The target is 2-oxoglutarate ferredoxin oxidoreductase subunit delta from Clostridia, or possibly one domain of it.

Target sequence: MKKKFQISVVGKRCKKCGICVAFCPKKVLKMEINSVPVAERLEECIGCNWCYLRCPEIAIFVKEKEVV

Starting binder sequence: GEFKSAEDAHDAYREINTEVADIVQDRYPGPDDPKFKKFKRLVDRFHNLMLEVEDRDSLSDDENEQFQDIISEFRNLRDELQQ

Computed backbone of the complex, before any changes:
């Protein structure tokens, strides 16, 4: 049974620092220059919350989805 | 401690969160680790309190005390981890 997650970014809070991208252990997030992060590999997310925990602006959140 | 606004508390958070997160993630033994759980609980508490005071100009004395407690616990955790 595979858990699935959602990732949300509050764009107006995000300072585009790249911390969440750099410290995601599964490389779920990608950032273009001067852009907010995007979850390009969402299926690889393990729900560890490091992106949330490390974000100094508290701008990125992880939520577990119902199992399919 | 004297946070006149939520932004003052957030400035303190930005500094201490970075310090603690660096140590906890470097040593991360998994989600059941007591130090990780304490760190996550403090982040959650800070986030929830920030939501409660969102859009206000000033903090009540109780809210100020709650922010001070959270930041102090973060600093205590940092000090414990640096032992």
């Amino acid at each position: 049974m595979k858990k699935k997650f959602q990732i949300s970014v509050v764009g107006k809070r995000c300072k585009k620092c790249g911390i969440c991208v750099a410290f995601c252990p599964k490389k779920v997030l990608k950032m273009e220059i001067n852009s907010v992060p995007v979850a390009e590999r969402l299926e690889e997310c393990i729900g560890c919350n490091w992106c949330y925990l490390r974000c100094p602006e508290i701008a990125i959140f992880v939520k577990e989805k119902e199992v399919v | 401690g004297e946070f006149k606004s939520a932004e003052d508390a957030h400035d303190a958070y930005r500094e201490i969160n970075t310090e603690v997160a660096d140590i906890v993630q470097d040593r991360y033994p998994g989600p059941d680790d007591p130090k990780f759980k304490k760190f996550k609980r403090l982040v959650d508490r800070f986030h929830n309190l920030m939501l409660e005071v969102e859009d206000r100009d000033s903090l009540s004395d109780d809210e100020n005390e709650q922010f001070q407690d959270i930041i102090s616990e973060f600093r205590n955790l940092r000090d414990e981890l640096q032992q």

All structures and outcomes here are computed predictions about the interface, not measurements.

What happens when the binder takes Y13D and F36E? Tyr13, in helix 1, rests against target Ile58, while Phe36, in helix 2, lies on target Trp50 and Leu53.

Prediction: Binding is greatly reduced, and no reliable bound arrangement emerges. Both mutations put a negative charge against nonpolar groups, so either could be responsible.

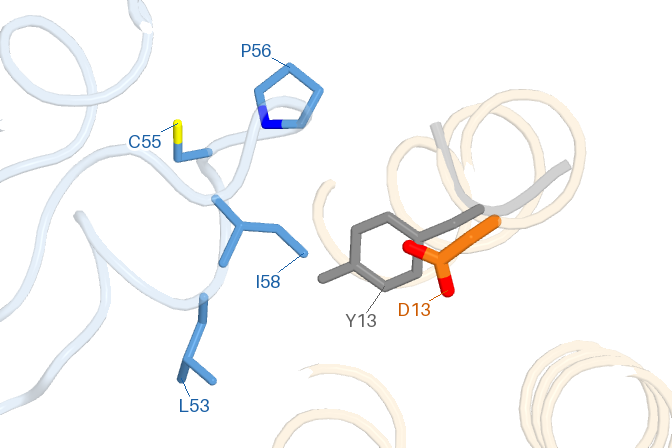
Y13D overlaid on the earlier pose near target Leu53, Cys55, Pro56 and Ile58, with the old side chain gray, the new one orange and target residues blue. Only one of the repeated predictions is pictured each time, with dashes for its possible hydrogen bonds; the text counts only contacts that most of the models share.

What does F46N do? The binder's Phe46, in helix 2, also contacts target Ile58.

Prediction: Binding is essentially unchanged, and the starting design remains the incumbent, the best so far. Asn46 makes no lasting contact, but binder Met50 now reaches target Ile58, perhaps compensating.

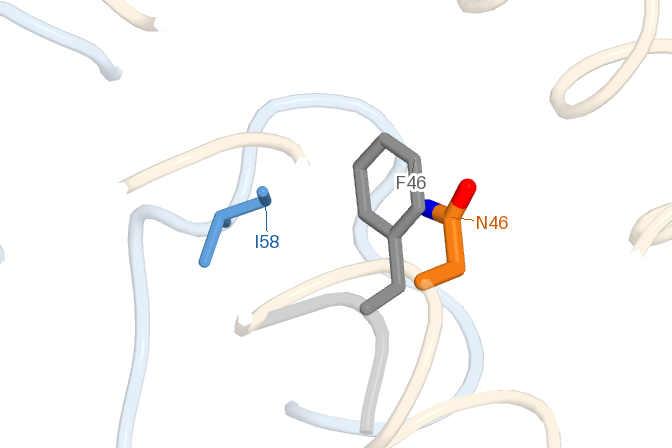
F46N with target Ile58.

How does V43E fare? Binder Val43 sits in helix 2 against target Tyr52 and Leu53.

Prediction: The variant binds far worse and cannot be placed confidently on the target. Burying a carboxylate here probably strips away its water without supplying a partner for the charge.

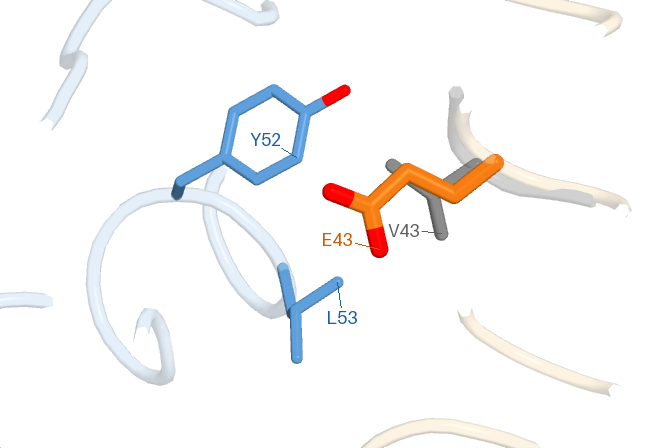
V43E overlaid on the earlier pose, with target Tyr52 and Leu53.

What follows from Y13T with F39W? Binder Tyr13 covers target Ile58, and Phe39, in helix 2, meets target Trp50 and Leu53.

Prediction: Binding is sharply reduced. Trp39 keeps both partners, but Thr13 has none, and binder Gln25 loses its hydrogen bond to the target's Phe23 backbone. Lost coverage at 13 or crowding at 39 could explain this.

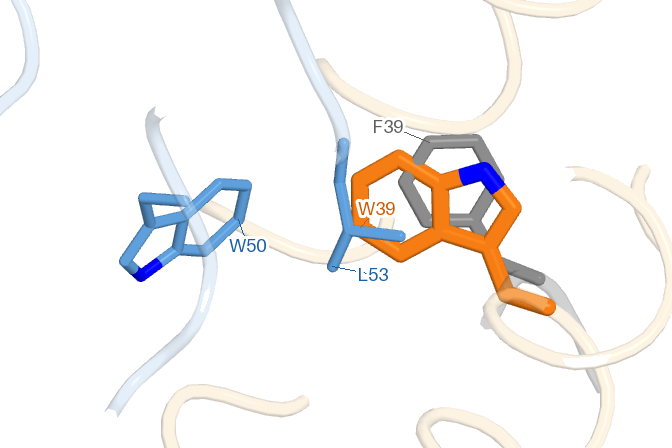
F39W with target Trp50 and Leu53.

What about F39R alone, which replaces the binder's ring on target Trp50 and Leu53 with a flexible, charged chain?

Prediction: This variant binds worse. Arg39 reaches Leu53 but not Trp50, and the salt bridge from binder Asp22 to target Arg54 disappears. Arginine seems a poor substitute for a nonpolar face here.

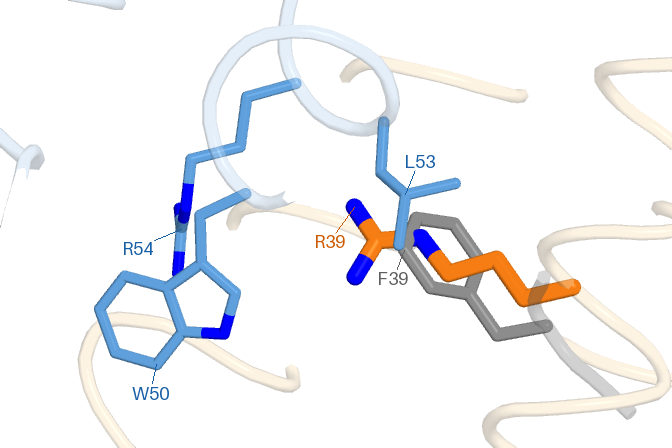
F39R with target Trp50, Leu53 and Arg54.

What is the effect of D22L and V43I? Binder Asp22, in helix 1, forms a salt bridge with target Arg54, and Val43 touches target Tyr52 and Leu53.

Prediction: Binding is greatly reduced. Ile43 retains its neighbours, while Leu22 only grazes Arg54. The missing charge pair is a plausible cause, though extra bulk at 43 may contribute.

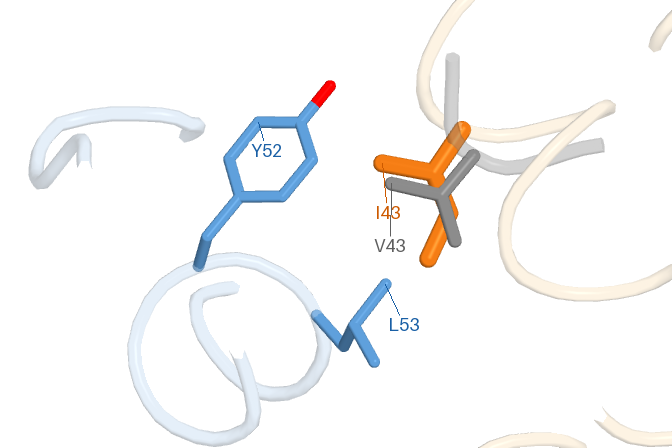
V43I with target Tyr52 and Leu53.

Where do Q25P and Y28F lead? Binder Gln25, in helix 1, hydrogen bonds to target Arg54 and the Phe23 backbone, and lies against target Phe23 and Trp50. Binder Tyr28, in the following loop, also touches Trp50.

Prediction: The pair binds far worse. Both new residues merely brush Trp50. Proline cannot make glutamine's hydrogen bonds and may distort the helix, but its share of the loss is unknown.

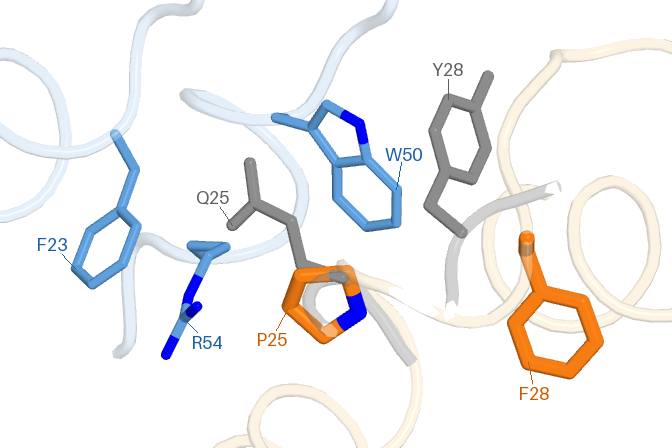
Q25P and Y28F with target Phe23, Trp50 and Arg54.

What comes of A21L with E54K? Binder Ala21, in helix 1, lies against target Arg54 and hydrogen bonds to it through its backbone. Binder Glu54, in helix 2, only just reaches target Arg13.

Prediction: Binding is much reduced. Leu21 touches target Trp50, Leu53 and Arg54, but the hydrogen bond is gone, and binder Tyr28 and Phe39 leave Trp50. Leucine may wedge the surfaces apart, while Lys54, lacking any stable contact, may be repelled by target Arg13.

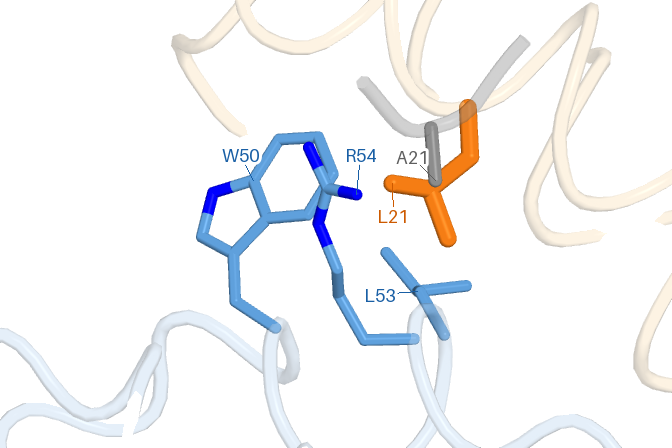
A21L with target Trp50, Leu53 and Arg54.

How do Q25F and F46Y compare with the incumbent? Binder Gln25 hydrogen bonds to target Phe23 and Arg54, and Phe46 rests on target Ile58.

Prediction: They bind worse. Tyr46 keeps Ile58, and Phe25 spreads across target Phe23, Trp50, Leu53 and Arg54, but binder Ala21 loses Arg54. The added packing may not repay the lost hydrogen bonds.

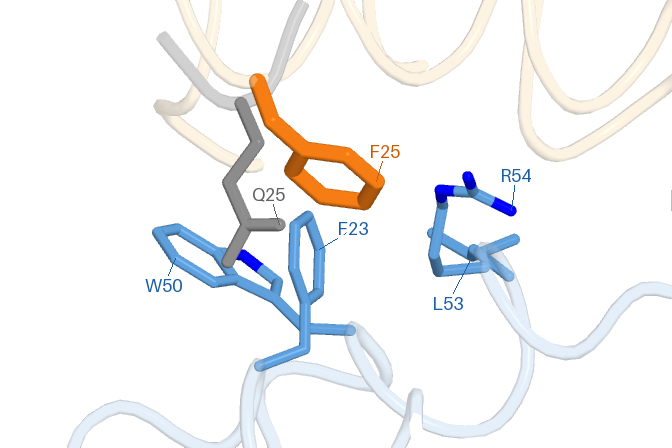
Q25F with target Phe23, Trp50, Leu53 and Arg54.

What happens with N17M and D22Y? In the binder's helix 1, Asn17 hydrogen bonds to the target's Leu53 backbone, and Asp22 pairs with target Arg54.

Prediction: Binding is reduced. Met17 and Tyr22 hardly touch those partners. Losing either polar interaction could account for the result.

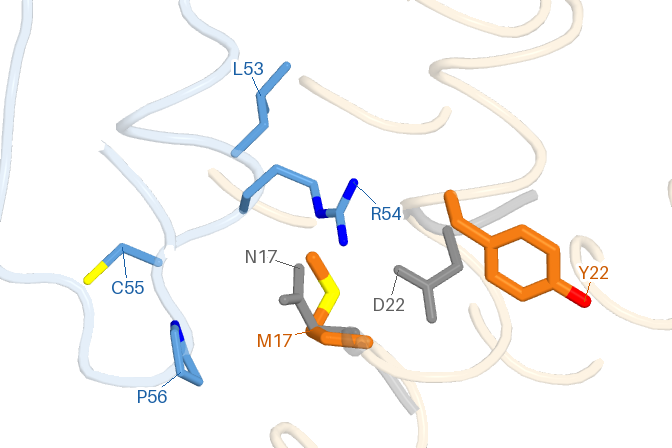
N17M and D22Y with target Leu53, Arg54, Cys55 and Pro56.

What do E15V and H47A bring? Binder Glu15, in helix 1, has no regular partner on the target, while His47, in helix 2, contacts target Ile58 and Phe61.

Prediction: Binding is improved, and this variant becomes the incumbent. Val15 stays out of contact, Ala47 touches only Ile58, and binder Met50 joins it there. The smaller residue may let helix 2 settle better, although the mutations are not tested separately.

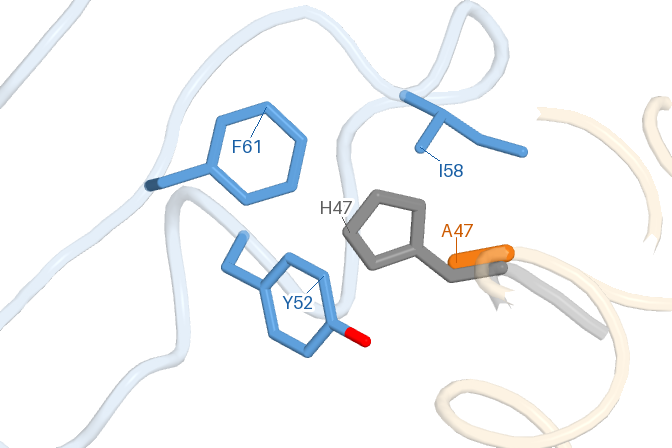
H47A with target Tyr52, Ile58 and Phe61.

What does Q25I do to the new incumbent? Binder Gln25 still combines packing on target Phe23 and Trp50 with hydrogen bonds to target Phe23 and Arg54.

Prediction: The variant binds worse. Ile25 keeps the packing but loses the hydrogen bonds, and binder Val24 and Phe39 slip off Trp50. Together with the proline and phenylalanine variants, this suggests that glutamine's amide matters.

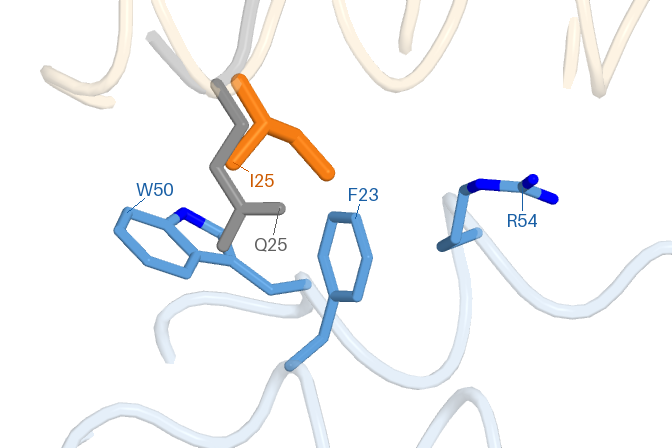
Q25I with target Phe23, Trp50 and Arg54.

How does F36Y fare, adding a hydroxyl to the binder ring that lies on target Trp50 and Leu53?

Prediction: Binding is improved, so F36Y joins E15V and H47A in the incumbent. Tyr36 preserves the packing and hydrogen bonds to the backbone of target Cys48. The gain probably comes from adding a polar anchor without sacrificing the ring.

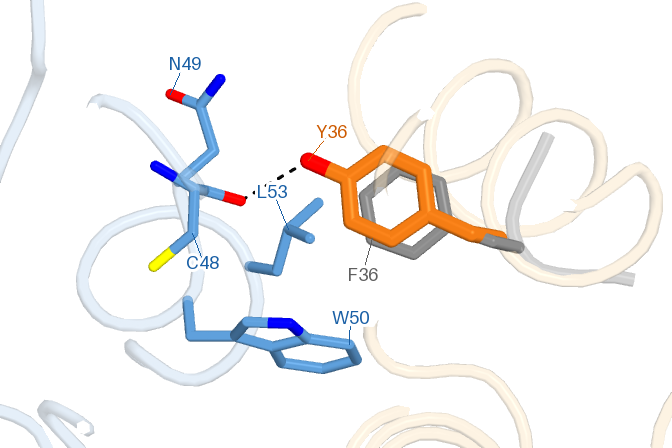
F36Y with target Cys48, Asn49, Trp50 and Leu53.

What results from D22A and V43H? Binder Asp22 supplies the salt bridge to target Arg54, and Val43 contacts target Tyr52 and Leu53.

Prediction: Binding is reduced. Ala22 scarcely reaches Arg54. His43 adds a hydrogen bond to the Tyr52 backbone and touches target Ile58, but binder Tyr13 and Met50 lose Ile58. Either the missing bridge or this displacement may be costly.

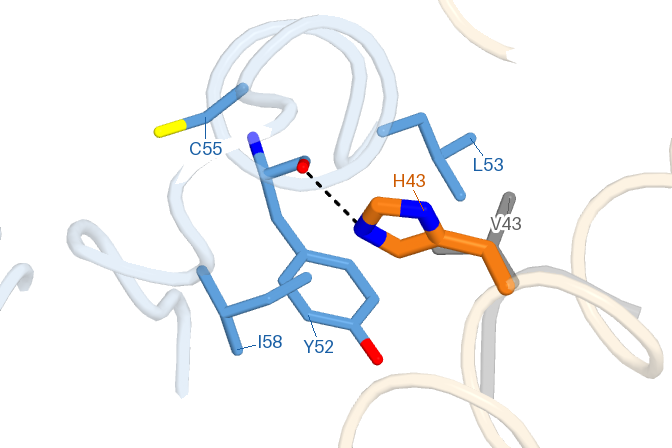
V43H with target Tyr52, Leu53, Cys55 and Ile58.

What about T18I and L51M? Binder Thr18, in helix 1, skims target Arg54, and Leu51, in helix 2, skims target Arg13.

Prediction: Binding is about the same, and the incumbent stays. Ile18 makes no consistent contact and Met51 remains marginal, suggesting that these edge positions contribute little.

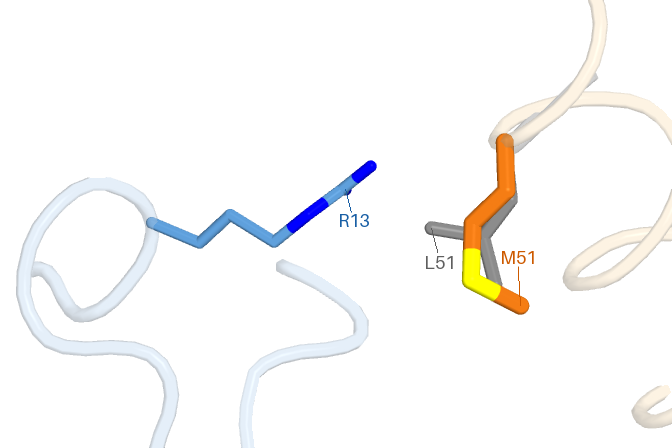
L51M with target Arg13.

What happens when V43H is paired with F39L? Binder Val43 and Phe39 share target Leu53, with Val43 also on target Tyr52 and Phe39 on target Trp50.

Prediction: This variant binds worse. Leu39 keeps both partners. His43 again bonds to the Tyr52 backbone and reaches target Ile58, while binder Tyr13 and Met50 again lose it. The repetition suggests that histidine crowds its neighbours, though it is never tested alone.

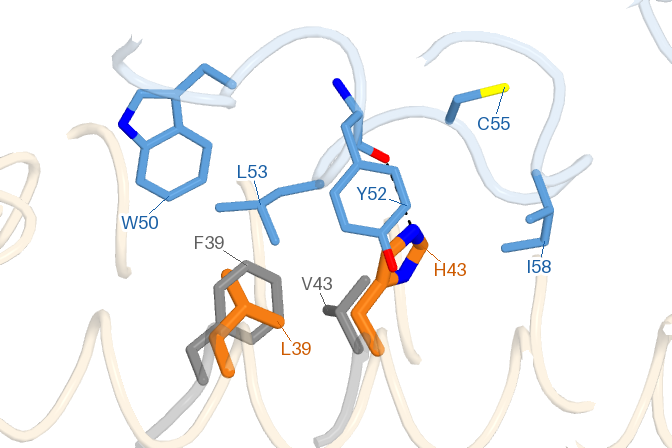
V43H and F39L with target Trp50, Tyr52, Leu53, Cys55 and Ile58.

The best design overall carries E15V, F36Y and H47A. It is predicted to bind far better than the starting design, with a confidently modelled interface.

Final binder sequence: GEFKSAEDAHDAYRVINTEVADIVQDRYPGPDDPKYKKFKRLVDRFANLMLEVEDRDSLSDDENEQFQDIISEFRNLRDELQQ

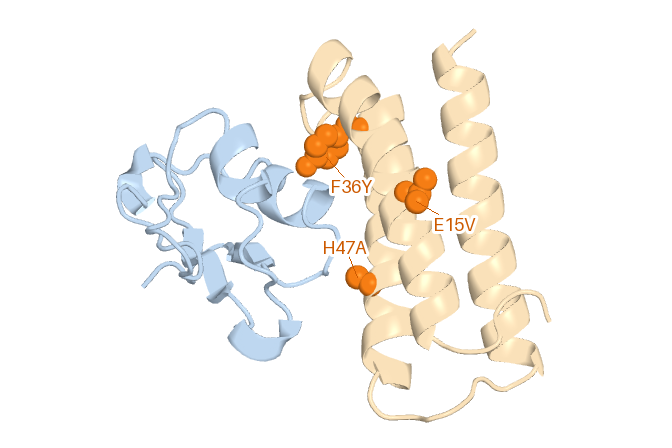
The final complex, with the target pale blue, the binder pale orange and side chains that differ from the start as orange spheres.

The predictions favor a binder that covers the target's Trp50, Tyr52 and Leu53 with well-fitted, largely nonpolar side chains: valine at 24 and 43, phenylalanine at 39, and tyrosine at 36, whose hydroxyl reaches the target backbone. Around target Ile58, they favor binder Tyr13 and Met50 with a small residue at 47, while position 46 tolerates asparagine.

Polar anchors complete the modelled interface. Binder Gln25 has the clearest support, and Asn17, Ala21 and Asp22 are worth keeping along target Leu53 and Arg54, although they are changed only in pairs. Binder His10 and Arg14 engage target Pro56 and Glu57, and binder Asp44 bonds to target Tyr52, but these positions are untested.

The predictions argue against placing charges on the nonpolar patch and against trading hydrogen bonds or the salt bridge to target Arg54 for extra packing. More tentatively, they disfavor larger side chains at binder positions 21 and 43.